Minibinder design against Rhodococcus RelE

The target is the addiction module toxin RelE from Rhodococcus.

Target sequence: MAIEIEEEEPKKVYYVGSCEKDIKKFPTDVADDIASAIDMVAHGEEPDDFKPMKSVGAGVYEIRERDGDTWYRVFYVAKLGDTVYVLHAFRKNQNKTPPKDLATGQQRYKLAVQLAAGE

Starting binder sequence: HNELNAELAAALAEGMNPEEYERIMMFLYSVQGMLIPAILAGSPYREEIIELLEDYTEFMATIIERSGYATEDDREYAESVRDFIEELRQ

Predicted starting complex, target first:
Amino acid sequence: MAIEIEEEEPKKVYYVGSCEKDIKKFPTDVADDIASAIDMVAHGEEPDDFKPMKSVGAGVYEIRERDGDTWYRVFYVAKLGDTVYVLHAFRKNQNKTPPKDLATGQQRYKLAVQLAAGE
Amino acid sequence: HNELNAELAAALAEGMNPEEYERIMMFLYSVQGMLIPAILAGSPYREEIIELLEDYTEFMATIIERSGYATEDDREYAESVRDFIEELRQ
Repeated sequence: MAIEIEEEEPKKVYYVGSCEKDIKKFPTDVADDIASAIDMVAHGEEPDDFKPMKSVGAGVYEIRERDGDTWYRVFYVAKLGDTVYVLHAFRKNQNKTPPKDLATGQQRYKLAVQLAAGE
Repeated sequence: HNELNAELAAALAEGMNPEEYERIMMFLYSVQGMLIPAILAGSPYREEIIELLEDYTEFMATIIERSGYATEDDREYAESVRDFIEELRQ
């Protein structure tokens, strides 16, 4: 039996910096899976595979997707008003997130906070 | 490396509440997020910036160790930056 949840308008999705172009360079299946996960977040749902990333920013999470042996990560924040900010998308080659990708996420989180405050 | 900074970190961690911890950690993340791209872009001050990154990272590690509020993400981040610094110096 499907349980119907009261509909709320989905949040807007804003791709910070080059994030949208970066995702489009991923394999098509990965890009589609990422788009689906972001859409779930916009509708107030939880993606299948995600975790908190407080080191990137308060309320930041990462979506985790894969294509064979290659893992992809997407940082996002959804608590800044009625917009989901997609901060950074990257291919992960190691167990730990590379510092350059953490730093990119951190910088774009600051920008997302500024954008949300100006709305 | 900087013994005064370690003493300051330990003193701040003593009696720290969760809001103070969060504020300090957000500041440290912000500073490291400015320093790392400068290193990767090949700044003429690269070596000085690496030393500064290390100082902030060890300060952060002391706060993590002493405060009692650290998350797994905080610990992983500090370790990741330490590994990054080590690789830069090889």

All structures and binding effects described here come from computation, not from measurement.

Round 1. When introduced into the starting binder, tryptophan in place of Phe84 is predicted to impair binding. Neither version settles into a reliable position on the target, so no contacts explain the effect of this larger ring on helix 4.

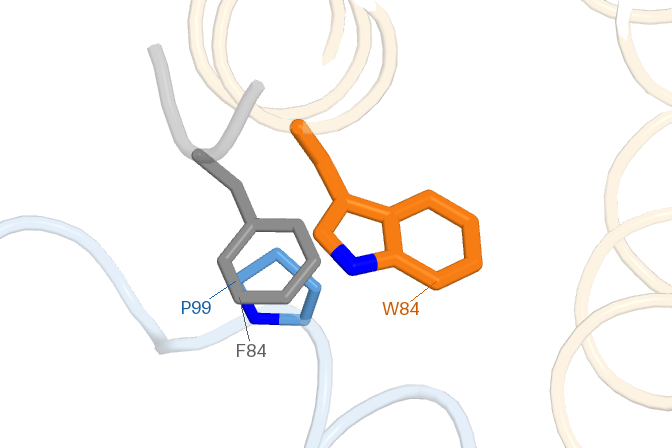
Tryptophan in place of binder Phe84 near target Pro99, with the old side chain gray, the new one orange and target residues blue, as in every close-up. Here and below, any dashes link polar atoms that lie close in one sampled model; the text follows the consensus of the predictions, so the two can differ.

Round 2. Histidine in place of the binder's Tyr29, tyrosine in place of Ile36 and tyrosine in place of Glu76 likely disfavor complex formation. These swaps on helices 2 and 4 again leave the placement uncertain, and the starting design remains the running best.

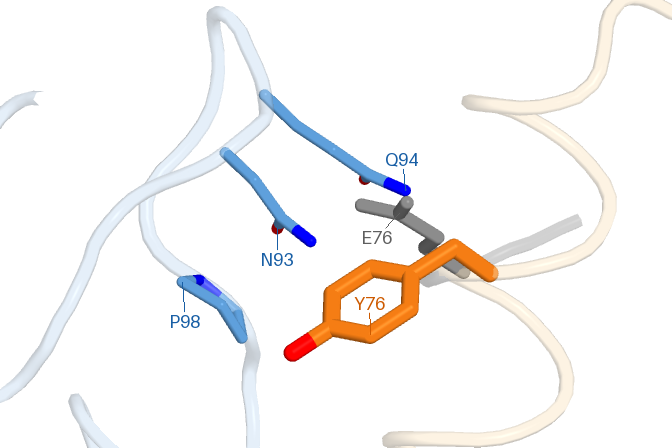
Tyrosine in place of Glu76 near target Asn93, Gln94 and Pro98, with the old binder overlaid on the new pose.

Round 3. Aspartate in place of Ser30, glutamate in place of Asp73 and tyrosine in place of Val81 seem to help predicted binding greatly. The binder now docks in a well-defined way. On helix 2, Asp30 forms a salt bridge with target Lys110. On helix 4, Tyr81 rests against target Pro99, while Glu73 lies against target Met53 and hydrogen-bonds to Ser55 and the backbone of Lys54 and Ser55. Glutamate's extra carbon may be what lets it reach this loop, though no swap is tested alone. All three carry forward.

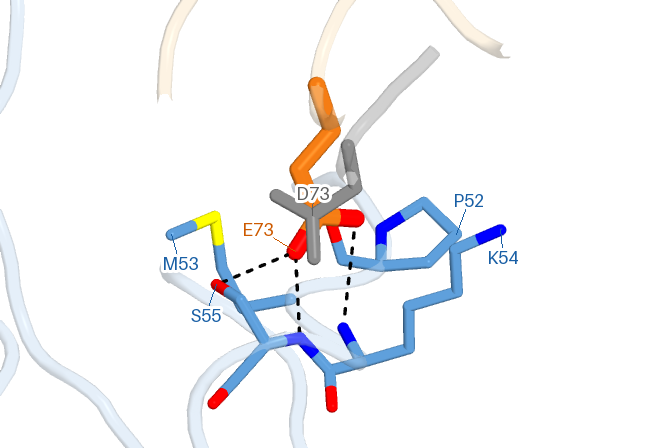
Glutamate in place of Asp73 beside target Pro52, Met53, Lys54 and Ser55.

Round 4. The variant with tryptophan in place of Met34, glutamine in place of Glu73 and phenylalanine in place of Tyr81 is expected to bind far worse than the running best. It has no dependable docking position. Met34 only grazes target Lys110, and phenylalanine retains a ring for target Pro99, so the lost charge at 73 is a plausible but unproven cause.

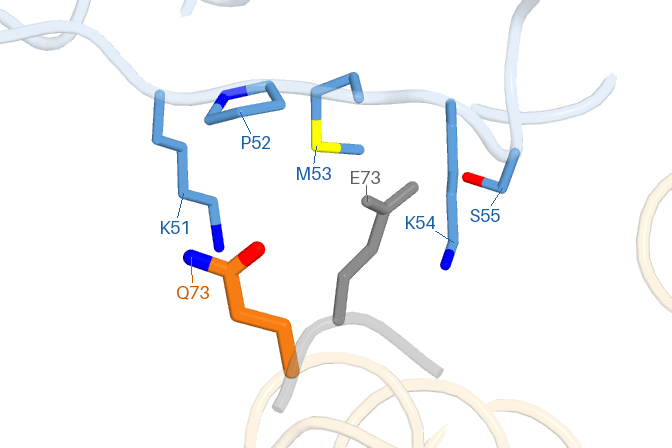
Glutamine in place of Glu73 near target Lys51 through Ser55, overlaid on the earlier design's pose.

Round 5. In simulations, the variant with phenylalanine in place of Tyr29, threonine in place of Asp30 and aspartate in place of Glu73 is predicted to bind less favorably than the running best. Phe29 keeps the contact with target Ser55 and the backbone hydrogen bond to Gln106, but leaves Lys54. Neutral Thr30 cannot form the salt bridge to target Lys110. Asp73 pairs with target Lys51 and gives up the loop hydrogen bonds, apparently a poor trade.

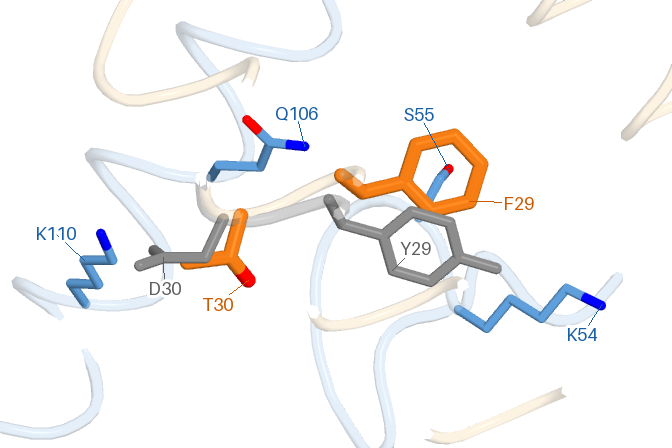
Phenylalanine in place of Tyr29 and threonine in place of Asp30, with target Lys54, Ser55, Gln106 and Lys110.

Round 6. Valine in place of Ala6, aspartate in place of Glu73 and valine in place of Tyr81 are predicted to impair binding severely. The binder's placement becomes uncertain. Ala6, on helix 1, has no lasting target contact, so the likelier cause is the reversal of two round 3 swaps, which shortens the side chain at the target's Met53 loop and removes the ring from Pro99.

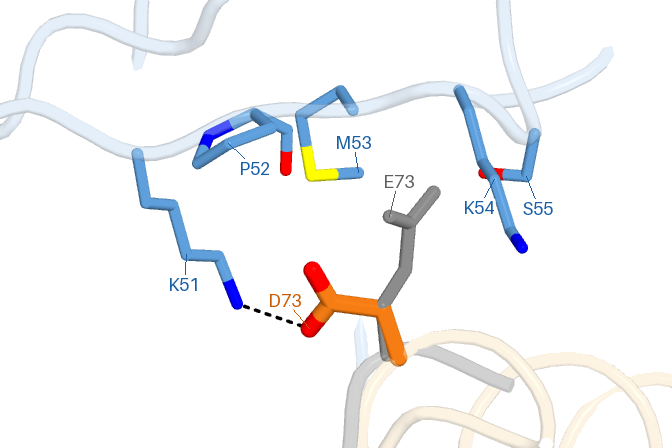
Aspartate in place of Glu73 beside target Lys51 through Ser55.

Round 7. Histidine in place of Leu40, glutamate in place of Asp74 and arginine in place of Glu79 likely disfavor complex formation strongly. No reliable docking remains. In the running best, Leu40 brushes target Lys100, Asp74 forms a salt bridge with Lys54, and Glu79 lies against Lys96. Arginine could repel that last lysine, but its effect cannot be separated from the others.

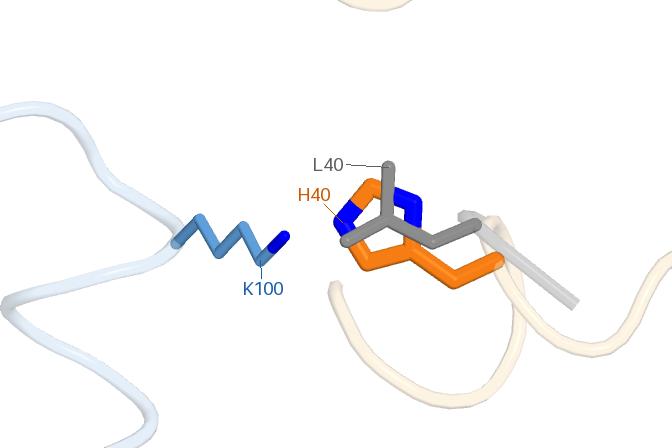
Histidine in place of Leu40 near target Lys100, overlaid on the earlier design's pose.

Round 8. Aspartate in place of Ala6, leucine in place of Pro37 and valine in place of Ile64 seem to help predicted binding. Positions 6 and 64 (helix 3) make no lasting target contact before or after. Pro37 makes none either, but Leu37 nestles against target Ala103 and Gln107. Leucine may contribute both nonpolar surface and a more regular helix 2, since proline lacks the backbone hydrogen that helices use.

Elsewhere, binder Tyr77 gains contact with target Thr97, while Tyr29 leaves Lys54, Glu79 leaves Lys96 and Ser80 loses its hydrogen bond to the Thr97 backbone. All three swaps join the running best.

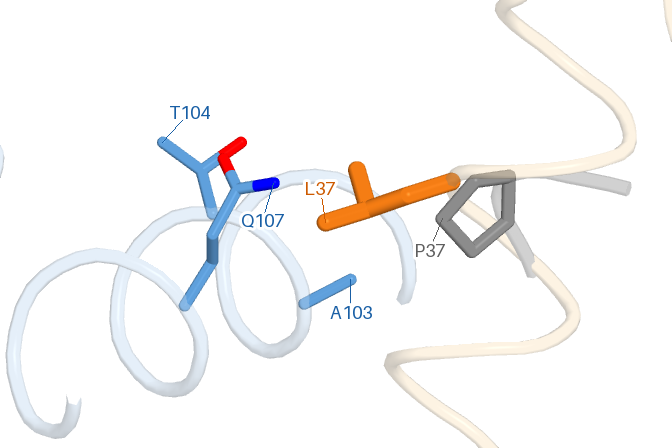
Leucine in place of Pro37 beside target Ala103, Thr104 and Gln107.

Round 9. The variant with valine in place of Ile36 is expected to bind better, and becomes the running best. Both side chains sit against target Pro99 and Ala103, so the smaller one may simply let the binder seat more snugly. Binder Leu40 now meets target Lys100, and Glu73 exchanges a salt bridge with Lys51 for renewed contact with Met53 and the Lys54 backbone. Binder Met26 and Tyr77 lose touch with target Ala58 and Thr97, respectively.

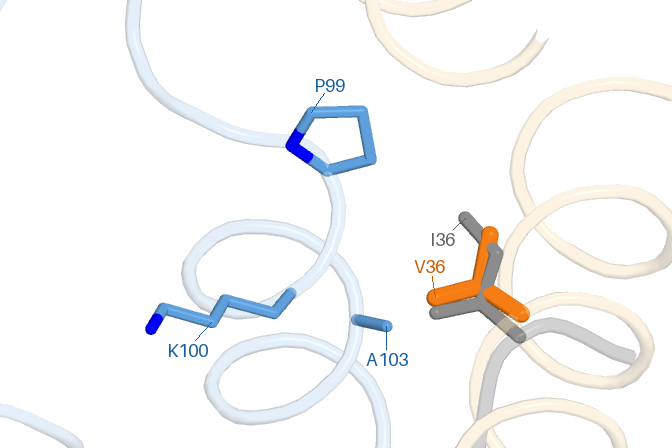
Valine in place of Ile36 beside target Pro99, Lys100 and Ala103.

Round 10. In simulations, the variant with phenylalanine in place of Leu40, leucine in place of Tyr77 and tryptophan in place of Glu87 is predicted to bind far less favorably. Phe40 still meets target Lys100, and Trp87 drops only a marginal contact with Gln94. The clearest loss is at 77: tyrosine spans target Ser55 and Leu102 and hydrogen-bonds to Gln106, whereas leucine reaches only Leu102. Binder Tyr81 gains contact with Leu102, but Glu73 loses its bond to the Lys54 backbone and Ser80 leaves Pro99.

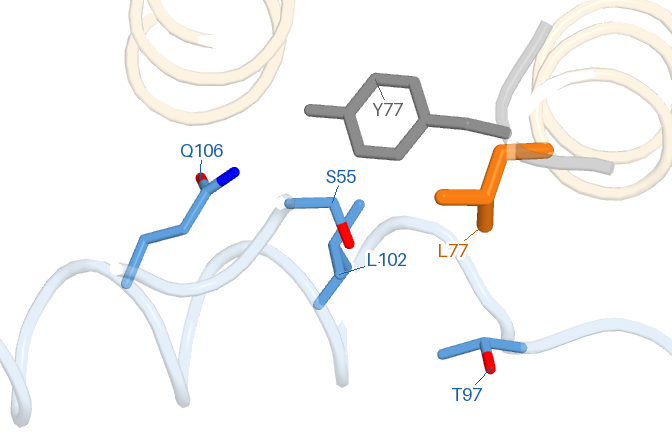
Leucine in place of Tyr77 among target Ser55, Thr97, Leu102 and Gln106.

Round 11. Isoleucine in place of Gly33, arginine in place of Ser80 and aspartate in place of Glu87 are predicted to impair binding greatly. The docking becomes unreliable. Gly33 skims target Ala103 and Gln106, and Ser80 tucks against Pro99 while hydrogen-bonding to the Thr97 backbone. Bulky replacements may not fit at either spot.

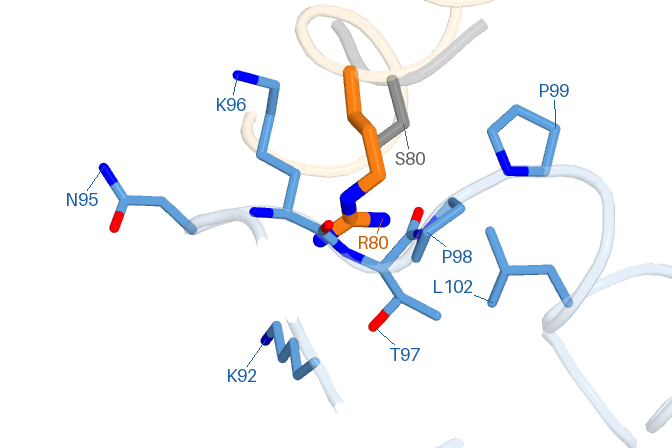
Arginine in place of Ser80 near target Lys96, Thr97 and Pro99, overlaid on the earlier design's pose.

Round 12. Histidine in place of Tyr81 likely leaves complex formation about unchanged. Both rings lie against target Pro99, suggesting that a flat face matters more here than tyrosine's hydroxyl. The running best keeps tyrosine.

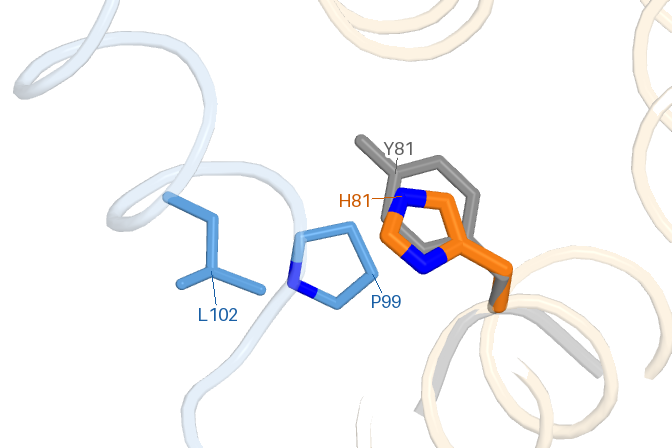
Histidine in place of Tyr81 beside target Pro99 and Leu102.

Round 13. Valine in place of Gly33, methionine in place of Glu73 and histidine in place of Asp83 seem to hurt predicted binding badly. The binder again has no settled position. Valine may crowd the target helix, methionine cannot reproduce glutamate's hydrogen bonds to the loop, and histidine removes the acid paired with target Lys96. Any of these could contribute.

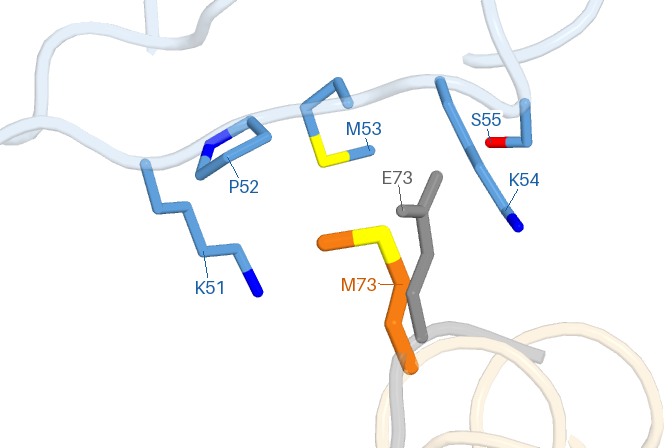
Methionine in place of Glu73 near target Lys51 through Ser55, overlaid on the earlier design's pose.

Round 14. The variant with serine in place of Gly33 is expected to bind worse. Serine presses on target Ala103 and Gln106, which glycine only skims, so more contact is not necessarily better. Together with the isoleucine and valine variants, this lone swap suggests that helix 2 passes too close to the target here to accommodate a side chain comfortably.

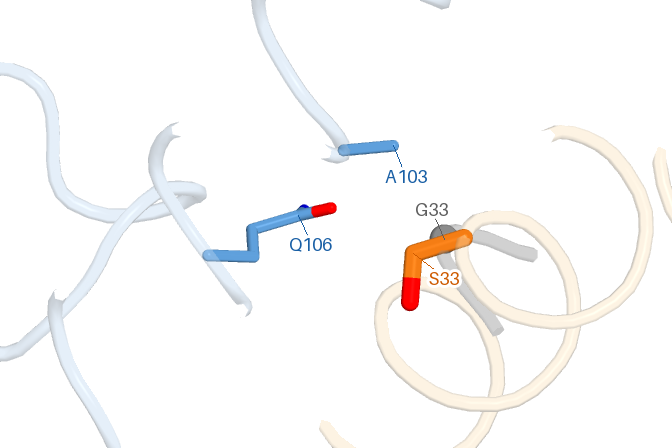
Serine in place of Gly33 beside target Ala103 and Gln106.

Round 15. In simulations, the variant with glutamine in place of Glu73, aspartate in place of Glu76 and histidine in place of Ser80 is predicted to bind far less favorably. Gln73 bonds to the target's Pro52 backbone instead of Lys54 and Ser55. The shorter Asp76 loses target Lys96, and His80 moves to that lysine from Thr97 and Pro99. Binder Tyr77 also loses its bond to Gln106 and Glu79 leaves Lys96, although Met26 regains Ala58. Helix 4 appears to loosen its hold.

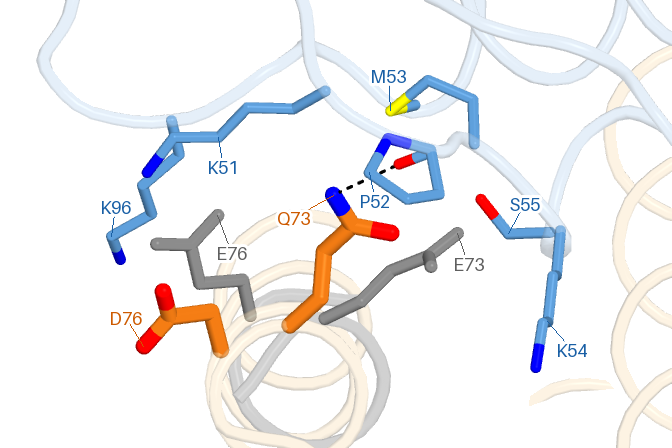
Glutamine in place of Glu73 and aspartate in place of Glu76, with target Lys51 through Ser55 and Lys96.

Round 16. Proline in place of Leu40, arginine in place of Glu73 and tyrosine in place of Asp83 are predicted to impair binding sharply. Pro40 loses target Lys100 and may distort helix 2. Arg73 abandons glutamate's contacts for the target's Pro52 backbone and a salt bridge with Glu62. Tyr83 touches target Lys96 without pairing charges, and binder Glu79 leaves that lysine. New contacts from binder Val36 and Phe84 to Lys100 apparently do not compensate.

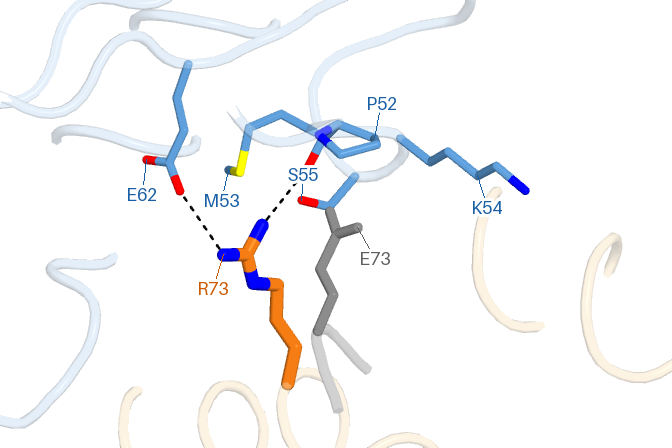
Arginine in place of Glu73 with target Pro52 through Ser55 and Glu62.

Round 17. Tyrosine in place of Met34 likely has little effect on complex formation. It turns a glancing contact with target Lys110 into a hydrogen bond, which may add little because binder Asp30 already engages that lysine. Methionine stays.

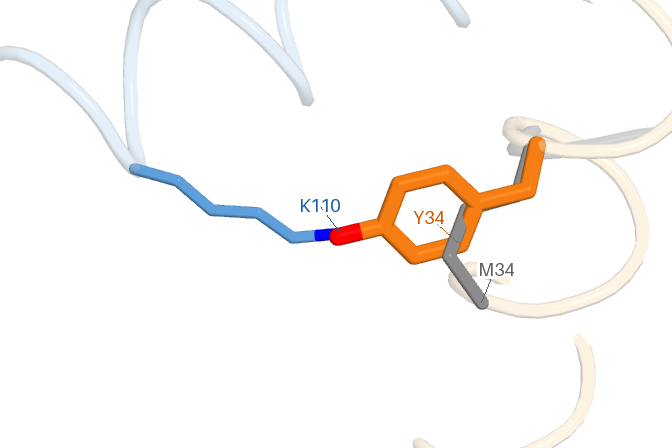
Tyrosine in place of Met34 beside target Lys110.

Round 18. Serine in place of Asp30, aspartate in place of Glu76 and tryptophan in place of Phe84 seem to hurt predicted binding greatly. Asp76 still meets target Lys96 and Trp84 still meets Pro99, but the salt bridge to Lys110 becomes a hydrogen bond from neutral Ser30. The lost charge may matter, though tryptophan at 84 is also unfavorable alone in round 1.

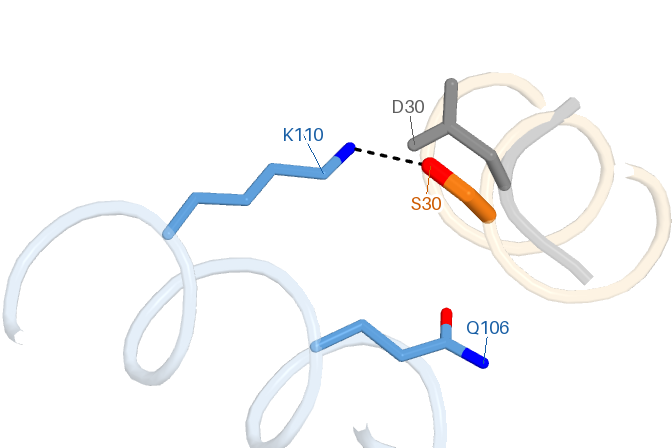
Serine in place of Asp30 beside target Gln106 and Lys110.

The best design overall is the round 9 variant, which includes the swaps from rounds 3 and 8. It has a well-defined modelled interface and is predicted to bind far better than the starting design.

Final binder sequence: HNELNDELAAALAEGMNPEEYERIMMFLYDVQGMLVLAILAGSPYREEIIELLEDYTEFMATIVERSGYATEEDREYAESYRDFIEELRQ

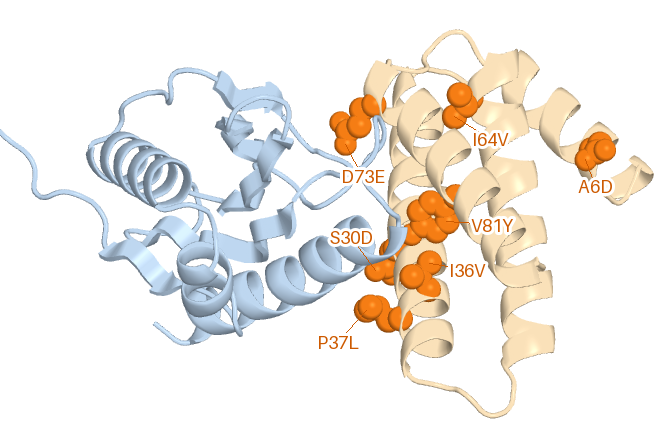
The final complex, with the target pale blue, the binder pale orange and side chains that differ from the start as orange spheres.

Against this target, the predictions favor binder helices 2 and 4 presenting a nonpolar patch bordered by acids. The patch covers target Pro99 through Gln107, using Val36, Leu37, Leu40, Phe84 and a ring at 81, either tyrosine or histidine. Binder Tyr29 and Tyr77 link target Ser55 to Gln106. At the border, binder Glu22, Asp30 and Asp83 pair with target Lys54, Lys110 and Lys96, respectively, and Glu76 and Glu79 also flank Lys96. Glutamate at 73 suits the loop from target Met53 to Ser55, and small residues suit the close approaches: glycine at 33 and serine at 80.

The predictions argue against adding a side chain at 33. Less certainly, because these swaps come in groups, they disfavor replacing Glu73, neutralizing Asp30 or Asp83, removing the ring at 77, enlarging Ser80, and placing proline along the binding face of helix 2.